# Antibody Fv variants against Acinetobacter PrtN

The starting design was an antibody Fv, with a heavy chain (HC) and a light chain (LC), modelled against the pyocin activator protein PrtN from Acinetobacter.

Target sequence: MNHLNTIDYLFLQFRSIHIKLEDIRTVYYSHLCPEKMKEKARQQQLPFTCFRIDEGSQKGHFFVEIHELARAIDEIYLKNHQSFKSAVQKSTKPKE

Starting Fv: VH: EVKLVESGGGLVQPGGSLRLSCATSGFFLKYYDMAWVRQPPGKALEWLAFIRDEYYGGTTDYSASVKGRFTISRDNSQSILYLQMNTLRAEDSATYYCARVHTRHDALDYWGQGTLVTVSA VL: QVLMTQTPLSLPVSLGDQASISCRSSQSLLSSNGNTYLEWYLQKPGQSPKLLIYKASNRASGVPDRFSGSGSGTDFTLKISRVEAEDLGVYYCFQSLQMPHTFGGGTKLEIK

Co-folded model of the target and the binder:
Amino acid sequence: MNHLNTIDYLFLQFRSIHIKLEDIRTVYYSHLCPEKMKEKARQQQLPFTCFRIDEGSQKGHFFVEIHELARAIDEIYLKNHQSFKSAVQKSTKPKE
Amino acid sequence: EVKLVESGGGLVQPGGSLRLSCATSGFFLKYYDMAWVRQPPGKALEWLAFIRDEYYGGTTDYSASVKGRFTISRDNSQSILYLQMNTLRAEDSATYYCARVHTRHDALDYWGQGTLVTVSA
Amino acid sequence: QVLMTQTPLSLPVSLGDQASISCRSSQSLLSSNGNTYLEWYLQKPGQSPKLLIYKASNRASGVPDRFSGSGSGTDFTLKISRVEAEDLGVYYCFQSLQMPHTFGGGTKLEIK
């Protein structure tokens, strides 16, 4: 049986290897308006690299490589999962 | 937290072989370029080998001093980076470090503690 | 391969002094993408190297602002505005533009 990885699921969802930042915003950052999202991209405040195909345009769309998005999502999950395991281990004590 | 731990160093005779391991945790190895760097006792750092993440082809590069004798490889499922060292020479005696390449800064942002390799007759 | 030349080899200072370390590359480190692939690392006694500066002038996370990198093309400088005891060790420049990547020979920062 084939196992789909994060990149495969993202491709099924976004149907592109270079994903528009606005499409990412609507799925994962819906609490931010488009202008705030673009500001974070310009200031490199997102956990993935954003780029414009039209490098000279301040109004061109930002894109993210699917590999970069996959890494960011997996690492966010990993960080939260380790914090959860640590909390659970502290709350469970073996009986003597 | 990101952690790199080298192992497999030790004493070996000239002409011998040794395989170093770098256990990684706190990140997914498959997404990162990785490097090996060595330092002979009391001497400068020397870059040795580089392996690109598999999404960008998984290609490798080596310094001239080790090309053809050393092989960098990795097992992404086990989160282990390797350095196979063949035809060892006295000048290969050093502390060997593995290091991670930051995906956005392109710099060696995390290093292991190092493992000592001594090549002597 | 790109040769990296550091000066001085040893830099004795008093605490609180400014220190300046030079690095020269045999070829330009400026990429067509506009980035300059010059890094600075500090190796404190008995420790592994740590990243200080990437892309010539950007401080890595957690690096104090008394460290600054500058330069372009082939000539680069690392400055420490007020040396503290924790800054002692060997500083290396490193180019990551061309394979094989190469380190400089190191500069030992030590107290007089």

Residues are numbered sequentially along each chain. All structures and binding effects here came from computation, not experiment.

The Fv sat against a helical stretch of the target, with no notable LC contacts. In CDR-H1, HC Phe28, Tyr31 and Tyr32 covered target residues from His67 to Leu78. In CDR-H2, HC Asp53 and Tyr55 met target His67, and HC Tyr56 hydrogen-bonded to target Glu65. In CDR-H3, HC Arg104 bonded to the backbone of target Leu46, in a neighbouring loop, and lay near the like charge of target Arg71.

Each variant was made from the best design so far, called the template, and compared with it.

## HC Gly26Val

HC Gly26Val left predicted binding essentially unchanged and was not kept. This CDR-H1 glycine had only grazed target Leu78. Valine also brushed target Gln82, but apparently lay too far out to bury much surface.

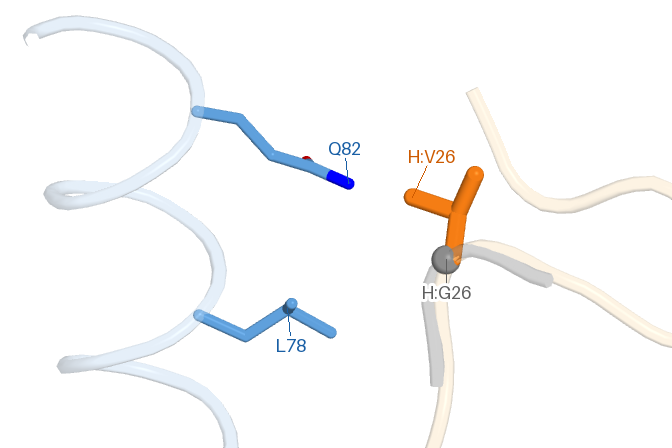
HC Gly26Val near target Leu78 and Gln82, with the old side chain gray, the new one orange and target residues blue. The close-ups each come from a single predicted structure, whose polar contacts are dashed; the description keeps to bonds found in a majority of the models.

## HC Phe28Ile and Thr103Phe

Together, HC Phe28Ile and Thr103Phe were predicted to strengthen binding, and this variant became the template. Ile28 stayed against target Asp74 and Glu75, gave up Leu78, and added a backbone hydrogen bond to Glu75. In CDR-H3, Thr103 had hardly reached target Glu68 and Arg71, whereas Phe103 rested on Pro47 and Arg71, both good partners for an aromatic ring. The close approach of HC Arg104 to target Arg71 also disappeared. The comparison could not apportion credit between the mutations.

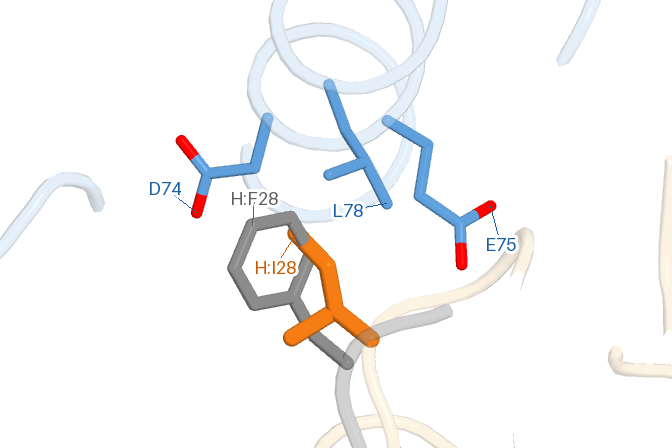
HC Phe28Ile beside target Asp74, Glu75 and Leu78.

## HC Phe103Tyr

HC Phe103Tyr came out level in the prediction, so phenylalanine stayed. Tyrosine held on to target Arg71 but no longer lay against Pro47, and its hydroxyl brought no evident benefit.

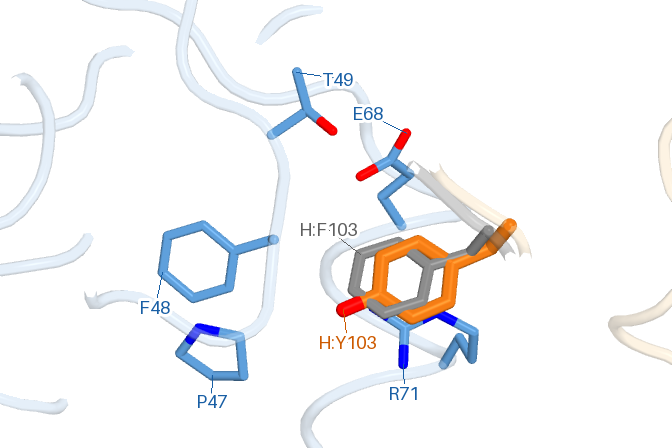
HC Phe103Tyr among target Pro47, Phe48, Glu68 and Arg71.

## HC Tyr32Lys

HC Tyr32Lys was predicted to weaken binding severely. Tyrosine had leaned on target Arg71 and Glu75 and hydrogen-bonded to the latter. The variant could not be placed reliably, so its contacts were unknown. Lysine might suit a glutamate, but it removed the ring and probably brought positive charge close to target Arg71.

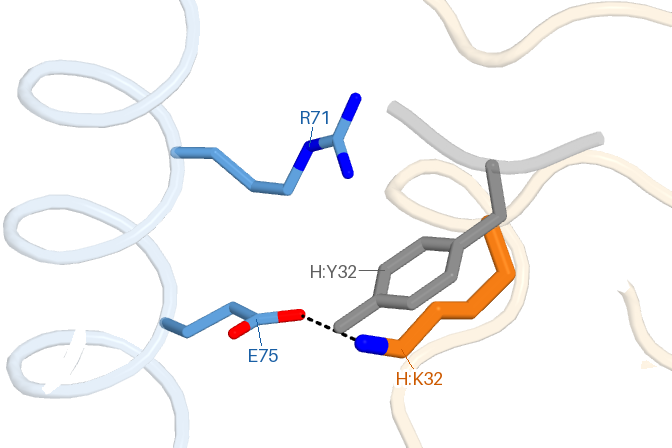
HC Tyr32Lys with target Arg71 and Glu75.

## HC Ile28Leu

The predicted effect of HC Ile28Leu was neutral, and isoleucine was retained. Leucine preserved the contacts with target Asp74 and Glu75, including the backbone hydrogen bond, and also reached Leu78. The two aliphatic isomers seemed interchangeable here.

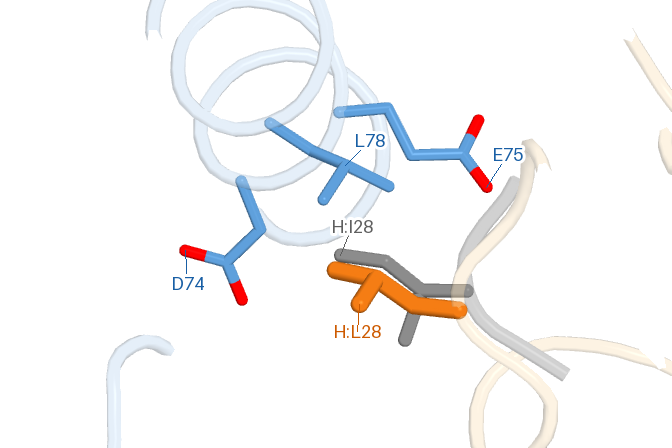
HC Ile28Leu against target Asp74, Glu75 and Leu78.

## HC Tyr31Asp and Asp53Leu

The pair HC Tyr31Asp and Asp53Leu came out far behind in the prediction. Tyr31 had covered target Ala70, Arg71 and Asp74, with a hydrogen bond to Asp74, while Asp53 only skimmed target His67 in this template. No dependable pose emerged. Trading a well-seated ring for a negative charge near target Asp74 was a plausible cause, though this variant did not separate the mutations.

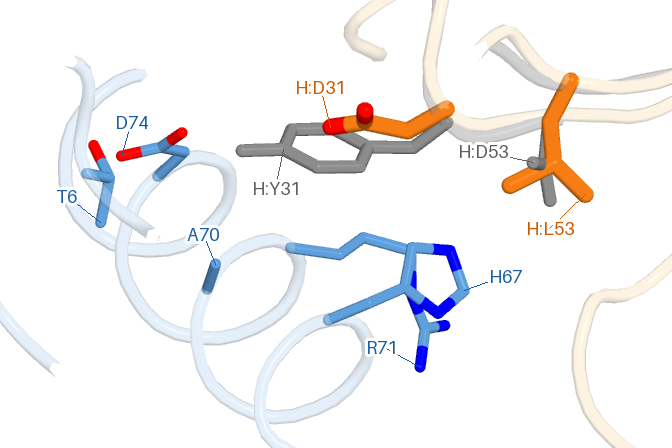
HC Tyr31Asp and Asp53Leu overlaid on the template's pose, near target His67, Ala70, Arg71 and Asp74.

## HC Tyr32Ser and Arg104Lys

Combining HC Tyr32Ser with Arg104Lys was predicted to diminish binding sharply. In the template, Tyr32 engaged target Arg71 and Glu75, and Arg104 hydrogen-bonded to the backbone of target Leu46 and Phe48. The variant's placement was too uncertain to interpret. Serine has a hydroxyl but lacks tyrosine's reach and flat surface, so ring loss was again a suspect, although the lysine could have contributed.

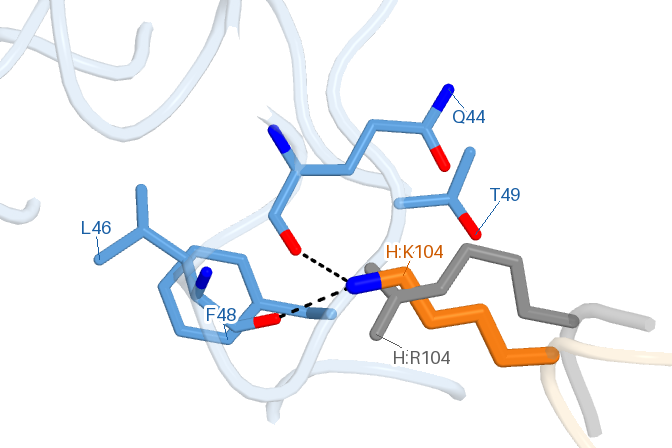
HC Arg104Lys near target Gln44, Leu46, Phe48 and Thr49.

## HC Phe103His

HC Phe103His made little difference to predicted binding and was not adopted. Histidine lost the contact with target Pro47, stayed against Arg71, and hydrogen-bonded to Glu68 and Arg71. The polar contacts may have offset the lost nonpolar one.

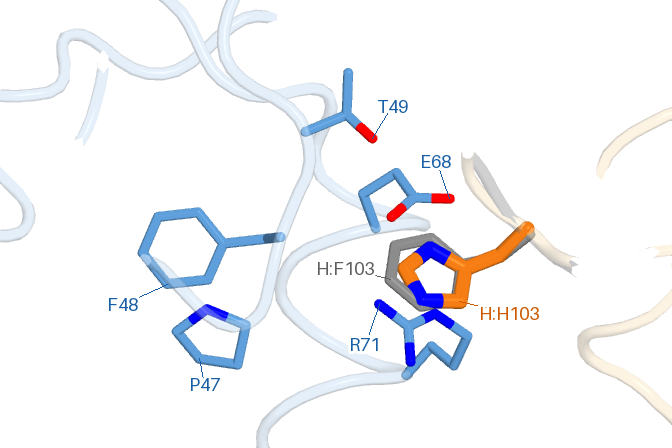
HC Phe103His among target Pro47, Glu68 and Arg71.

## HC Asp53Leu

On its own, HC Asp53Leu was predicted to boost binding, and it joined the template. Where aspartate had made only glancing contact, leucine settled against target His67, and nearby HC Tyr55 gained contact with target Ile7. A nonpolar side chain probably fitted this spot better than a charge, which is costly to shield from water. The result also pointed to HC Tyr31Asp as the harmful member of the earlier pair.

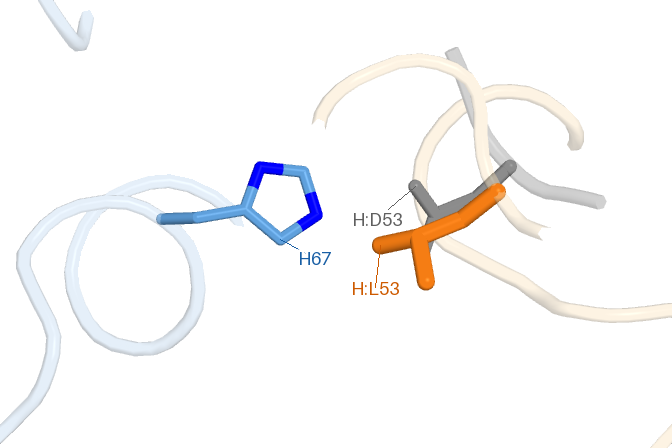
HC Asp53Leu next to target His67.

## HC Tyr31Arg and Arg104Leu

For HC Tyr31Arg with Arg104Leu, the predicted effect was strongly negative. Tyr31 had spanned target His67, Ala70, Arg71 and Asp74, and Arg104 had touched target Gln44 and bonded to the Leu46 backbone. The variant had no trustworthy pose. Arginine at HC 31 might be repelled by target Arg71, and leucine cannot donate side-chain hydrogen bonds, so either mutation could have been responsible.

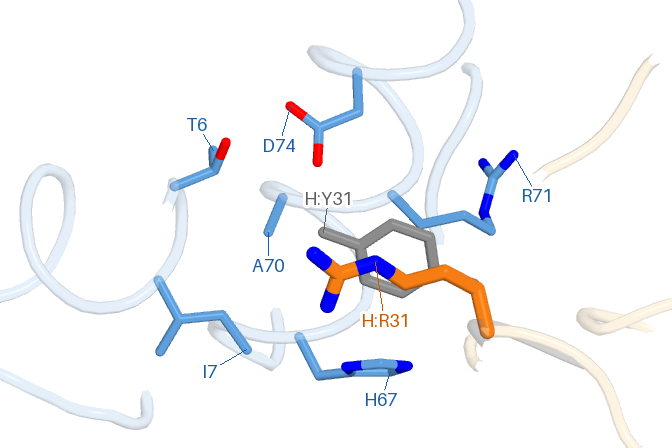
HC Tyr31Arg overlaid on the template's pose, near target His67, Ala70, Arg71 and Asp74.

## HC Arg104Lys

HC Arg104Lys alone came out about even in the prediction, and arginine remained. Lysine exchanged the bond to the target Leu46 backbone for one to Gln44, so another long, positive donor apparently sufficed. This suggested that HC Tyr32Ser had driven the loss when the two were combined.

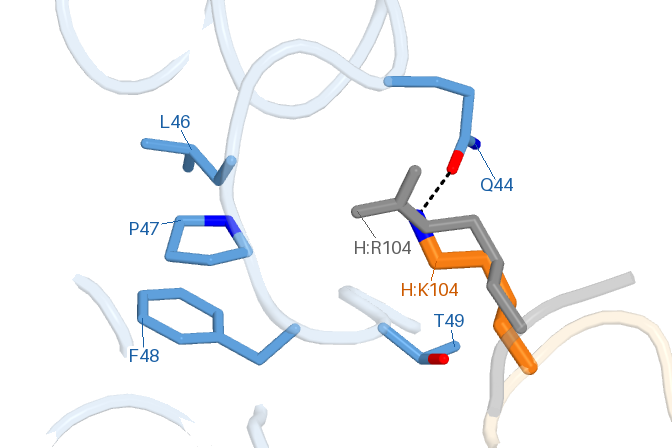
HC Arg104Lys beside target Gln44, Leu46 and Phe48.

## HC Tyr56Lys

HC Tyr56Lys came out ahead in the prediction and was carried forward. In the template, this CDR-H2 tyrosine had only light contact with target Glu65, and lysine had equally light contact with target His67. These contacts did not explain the gain. Longer-range attraction to acidic target residues was possible, but no salt bridge appeared.

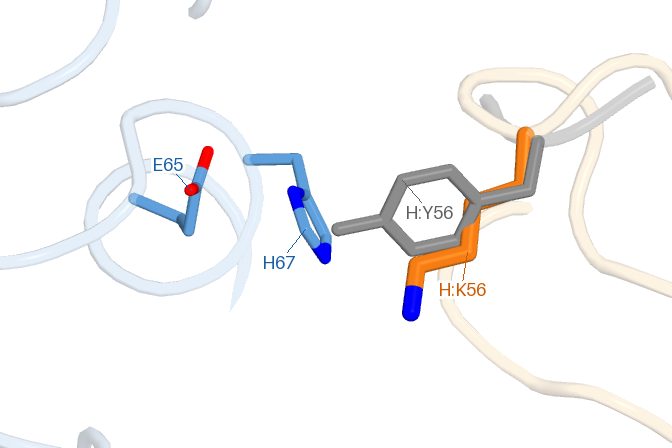
HC Tyr56Lys near target Glu65 and His67.

## HC Phe103Leu

HC Phe103Leu was predicted to weaken binding. Leucine still met target Arg71 but lost Pro47. Tyrosine and histidine had also lost that contact without penalty, so the likelier cause was the absence of a flat aromatic ring against the arginine.

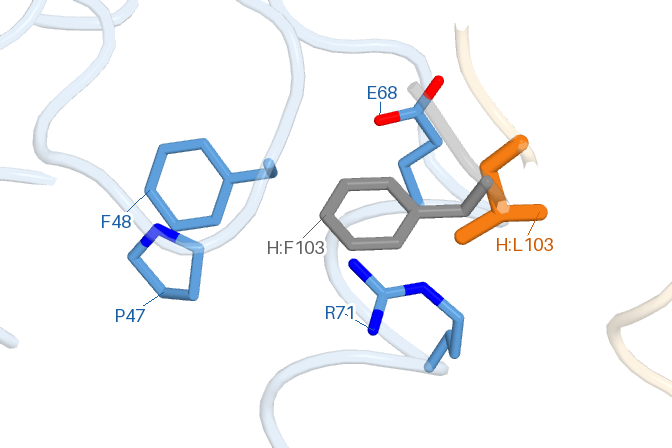
HC Phe103Leu among target Pro47, Phe48, Glu68 and Arg71.

## HC Tyr55Met

The predicted effect of HC Tyr55Met was negative. Tyrosine had lain across target Ile7, Ile66 and His67, while methionine kept Ile7 and His67 but missed Ile66. A thin, flexible side chain presumably covered this largely nonpolar patch less well than a ring.

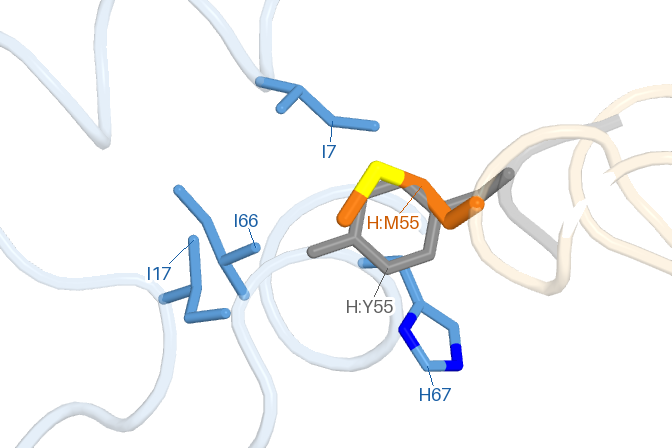
HC Tyr55Met with target Ile7, Ile17, Ile66 and His67.

## HC Ile28Phe and Arg104Lys

HC Ile28Phe with Arg104Lys came out behind in the prediction. The restored phenylalanine kept isoleucine's contacts with target Asp74 and Glu75, backbone bond included, and added Leu78. Lysine gave up arginine's bonds to the target Leu46 and Phe48 backbone and only skirted that loop. Either mutation could have mattered.

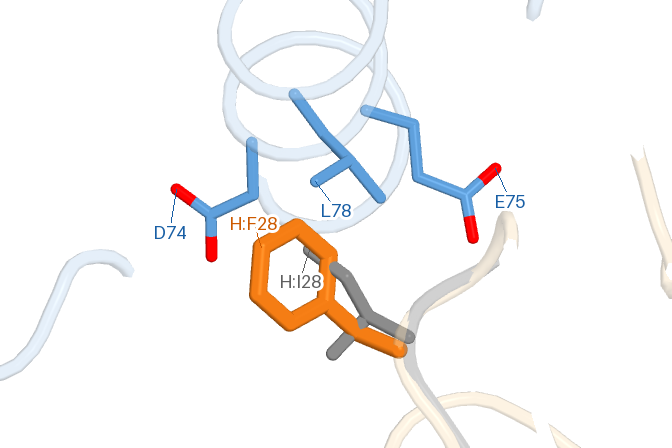
HC Ile28Phe against target Asp74, Glu75 and Leu78.

## HC Arg104Lys on the Lys56 template

HC Arg104Lys by itself had no appreciable predicted effect and was not kept. A hydrogen bond to target Gln44 replaced those to the Leu46 and Phe48 backbone. The previous loss therefore seemed to stem from HC Phe28, alone or in combination with the lysine.

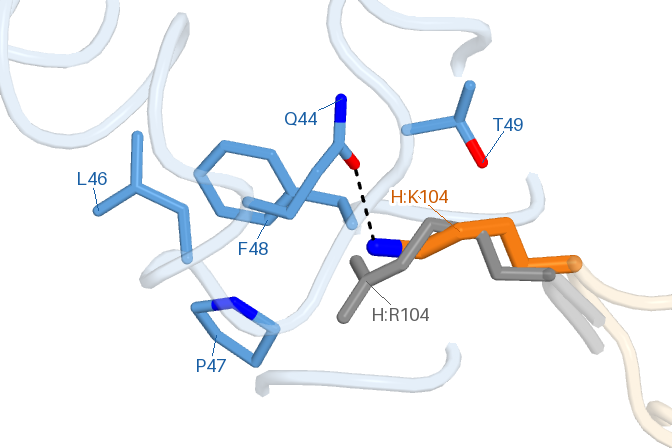
HC Arg104Lys alongside target Gln44, Leu46 and Phe48.

## HC Ile28Phe and Phe103Tyr

HC Ile28Phe plus Phe103Tyr was predicted to diminish binding. Phe28 reached target Leu78 but lost the backbone bond to Glu75. Tyr103 kept target Pro47 and Arg71, added Phe48, and hydrogen-bonded to the Pro47 backbone. Because Tyr103 had been neutral on an earlier template, suspicion again fell on the bulkier Phe28, although that mutation was never tested alone.

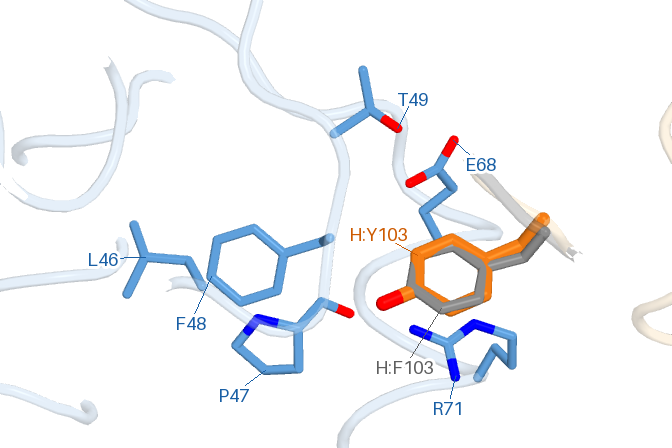
HC Phe103Tyr among target Pro47, Phe48 and Arg71.

## HC Ile28Asn

HC Ile28Asn was predicted to weaken binding greatly. Isoleucine's close fit against target Asp74 and Glu75 and its backbone bond gave way to faint contacts with those residues and Leu78. Despite its acidic neighbours, this position appeared to need a nonpolar side chain, perhaps to rest on their carbon stems and seat the loop.

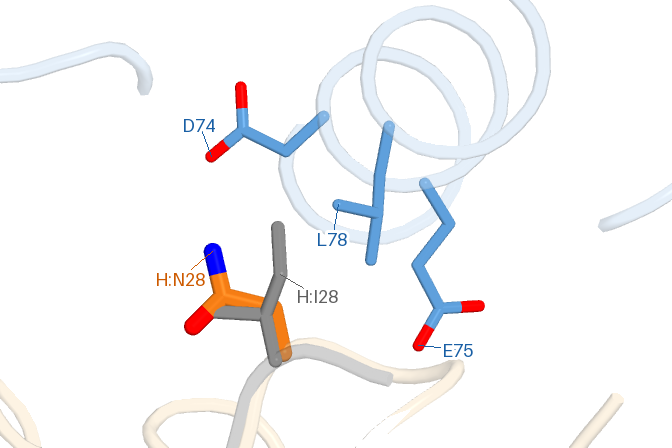
HC Ile28Asn near target Asp74, Glu75 and Leu78.

## The best design

The best design carried HC Phe28Ile, Asp53Leu, Tyr56Lys and Thr103Phe, with the LC unchanged. It came out far ahead of the starting Fv in the prediction, and its modelled interface was moderately confident.

Final Fv: VH: EVKLVESGGGLVQPGGSLRLSCATSGFILKYYDMAWVRQPPGKALEWLAFIRLEYKGGTTDYSASVKGRFTISRDNSQSILYLQMNTLRAEDSATYYCARVHFRHDALDYWGQGTLVTVSA VL: QVLMTQTPLSLPVSLGDQASISCRSSQSLLSSNGNTYLEWYLQKPGQSPKLLIYKASNRASGVPDRFSGSGSGTDFTLKISRVEAEDLGVYYCFQSLQMPHTFGGGTKLEIK

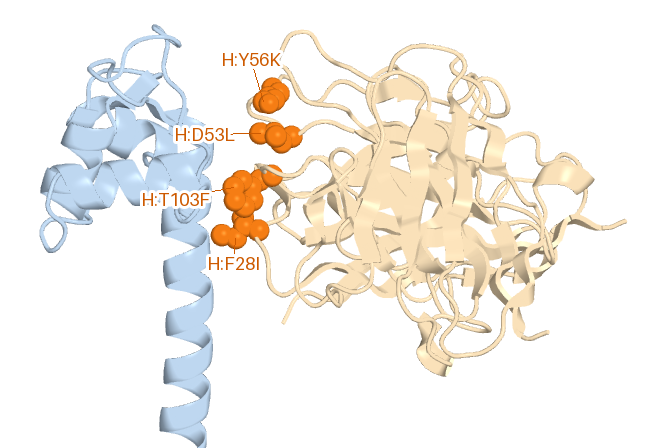
The whole final complex, with the target pale blue, the binder pale orange and side chains that differ from the start as orange spheres.

## What the predictions favored against PrtN

The predictions favored aromatic rings around target Arg71: HC Tyr31, hydrogen-bonded to target Asp74, HC Tyr32, bonded to target Arg71 and Glu75, and Phe, Tyr or His at HC 103. HC Tyr55 suited the patch formed by target Ile7, Ile66 and His67. HC 28 did best with a medium-sized aliphatic side chain, Ile or Leu, and HC 104 accepted Arg or Lys as a donor to the target loop around Gln44 and Leu46. Leu was preferred to Asp at HC 53 and, for unclear reasons, Lys to Tyr at HC 56.

The predictions argued against giving up the rings at HC 31, 32, 55 or 103, and against Asn, and probably Phe, at HC 28. Although this target surface was rich in charges, every variant that replaced HC Tyr31 or Tyr32 with a charged or small polar residue fell far behind in predicted binding.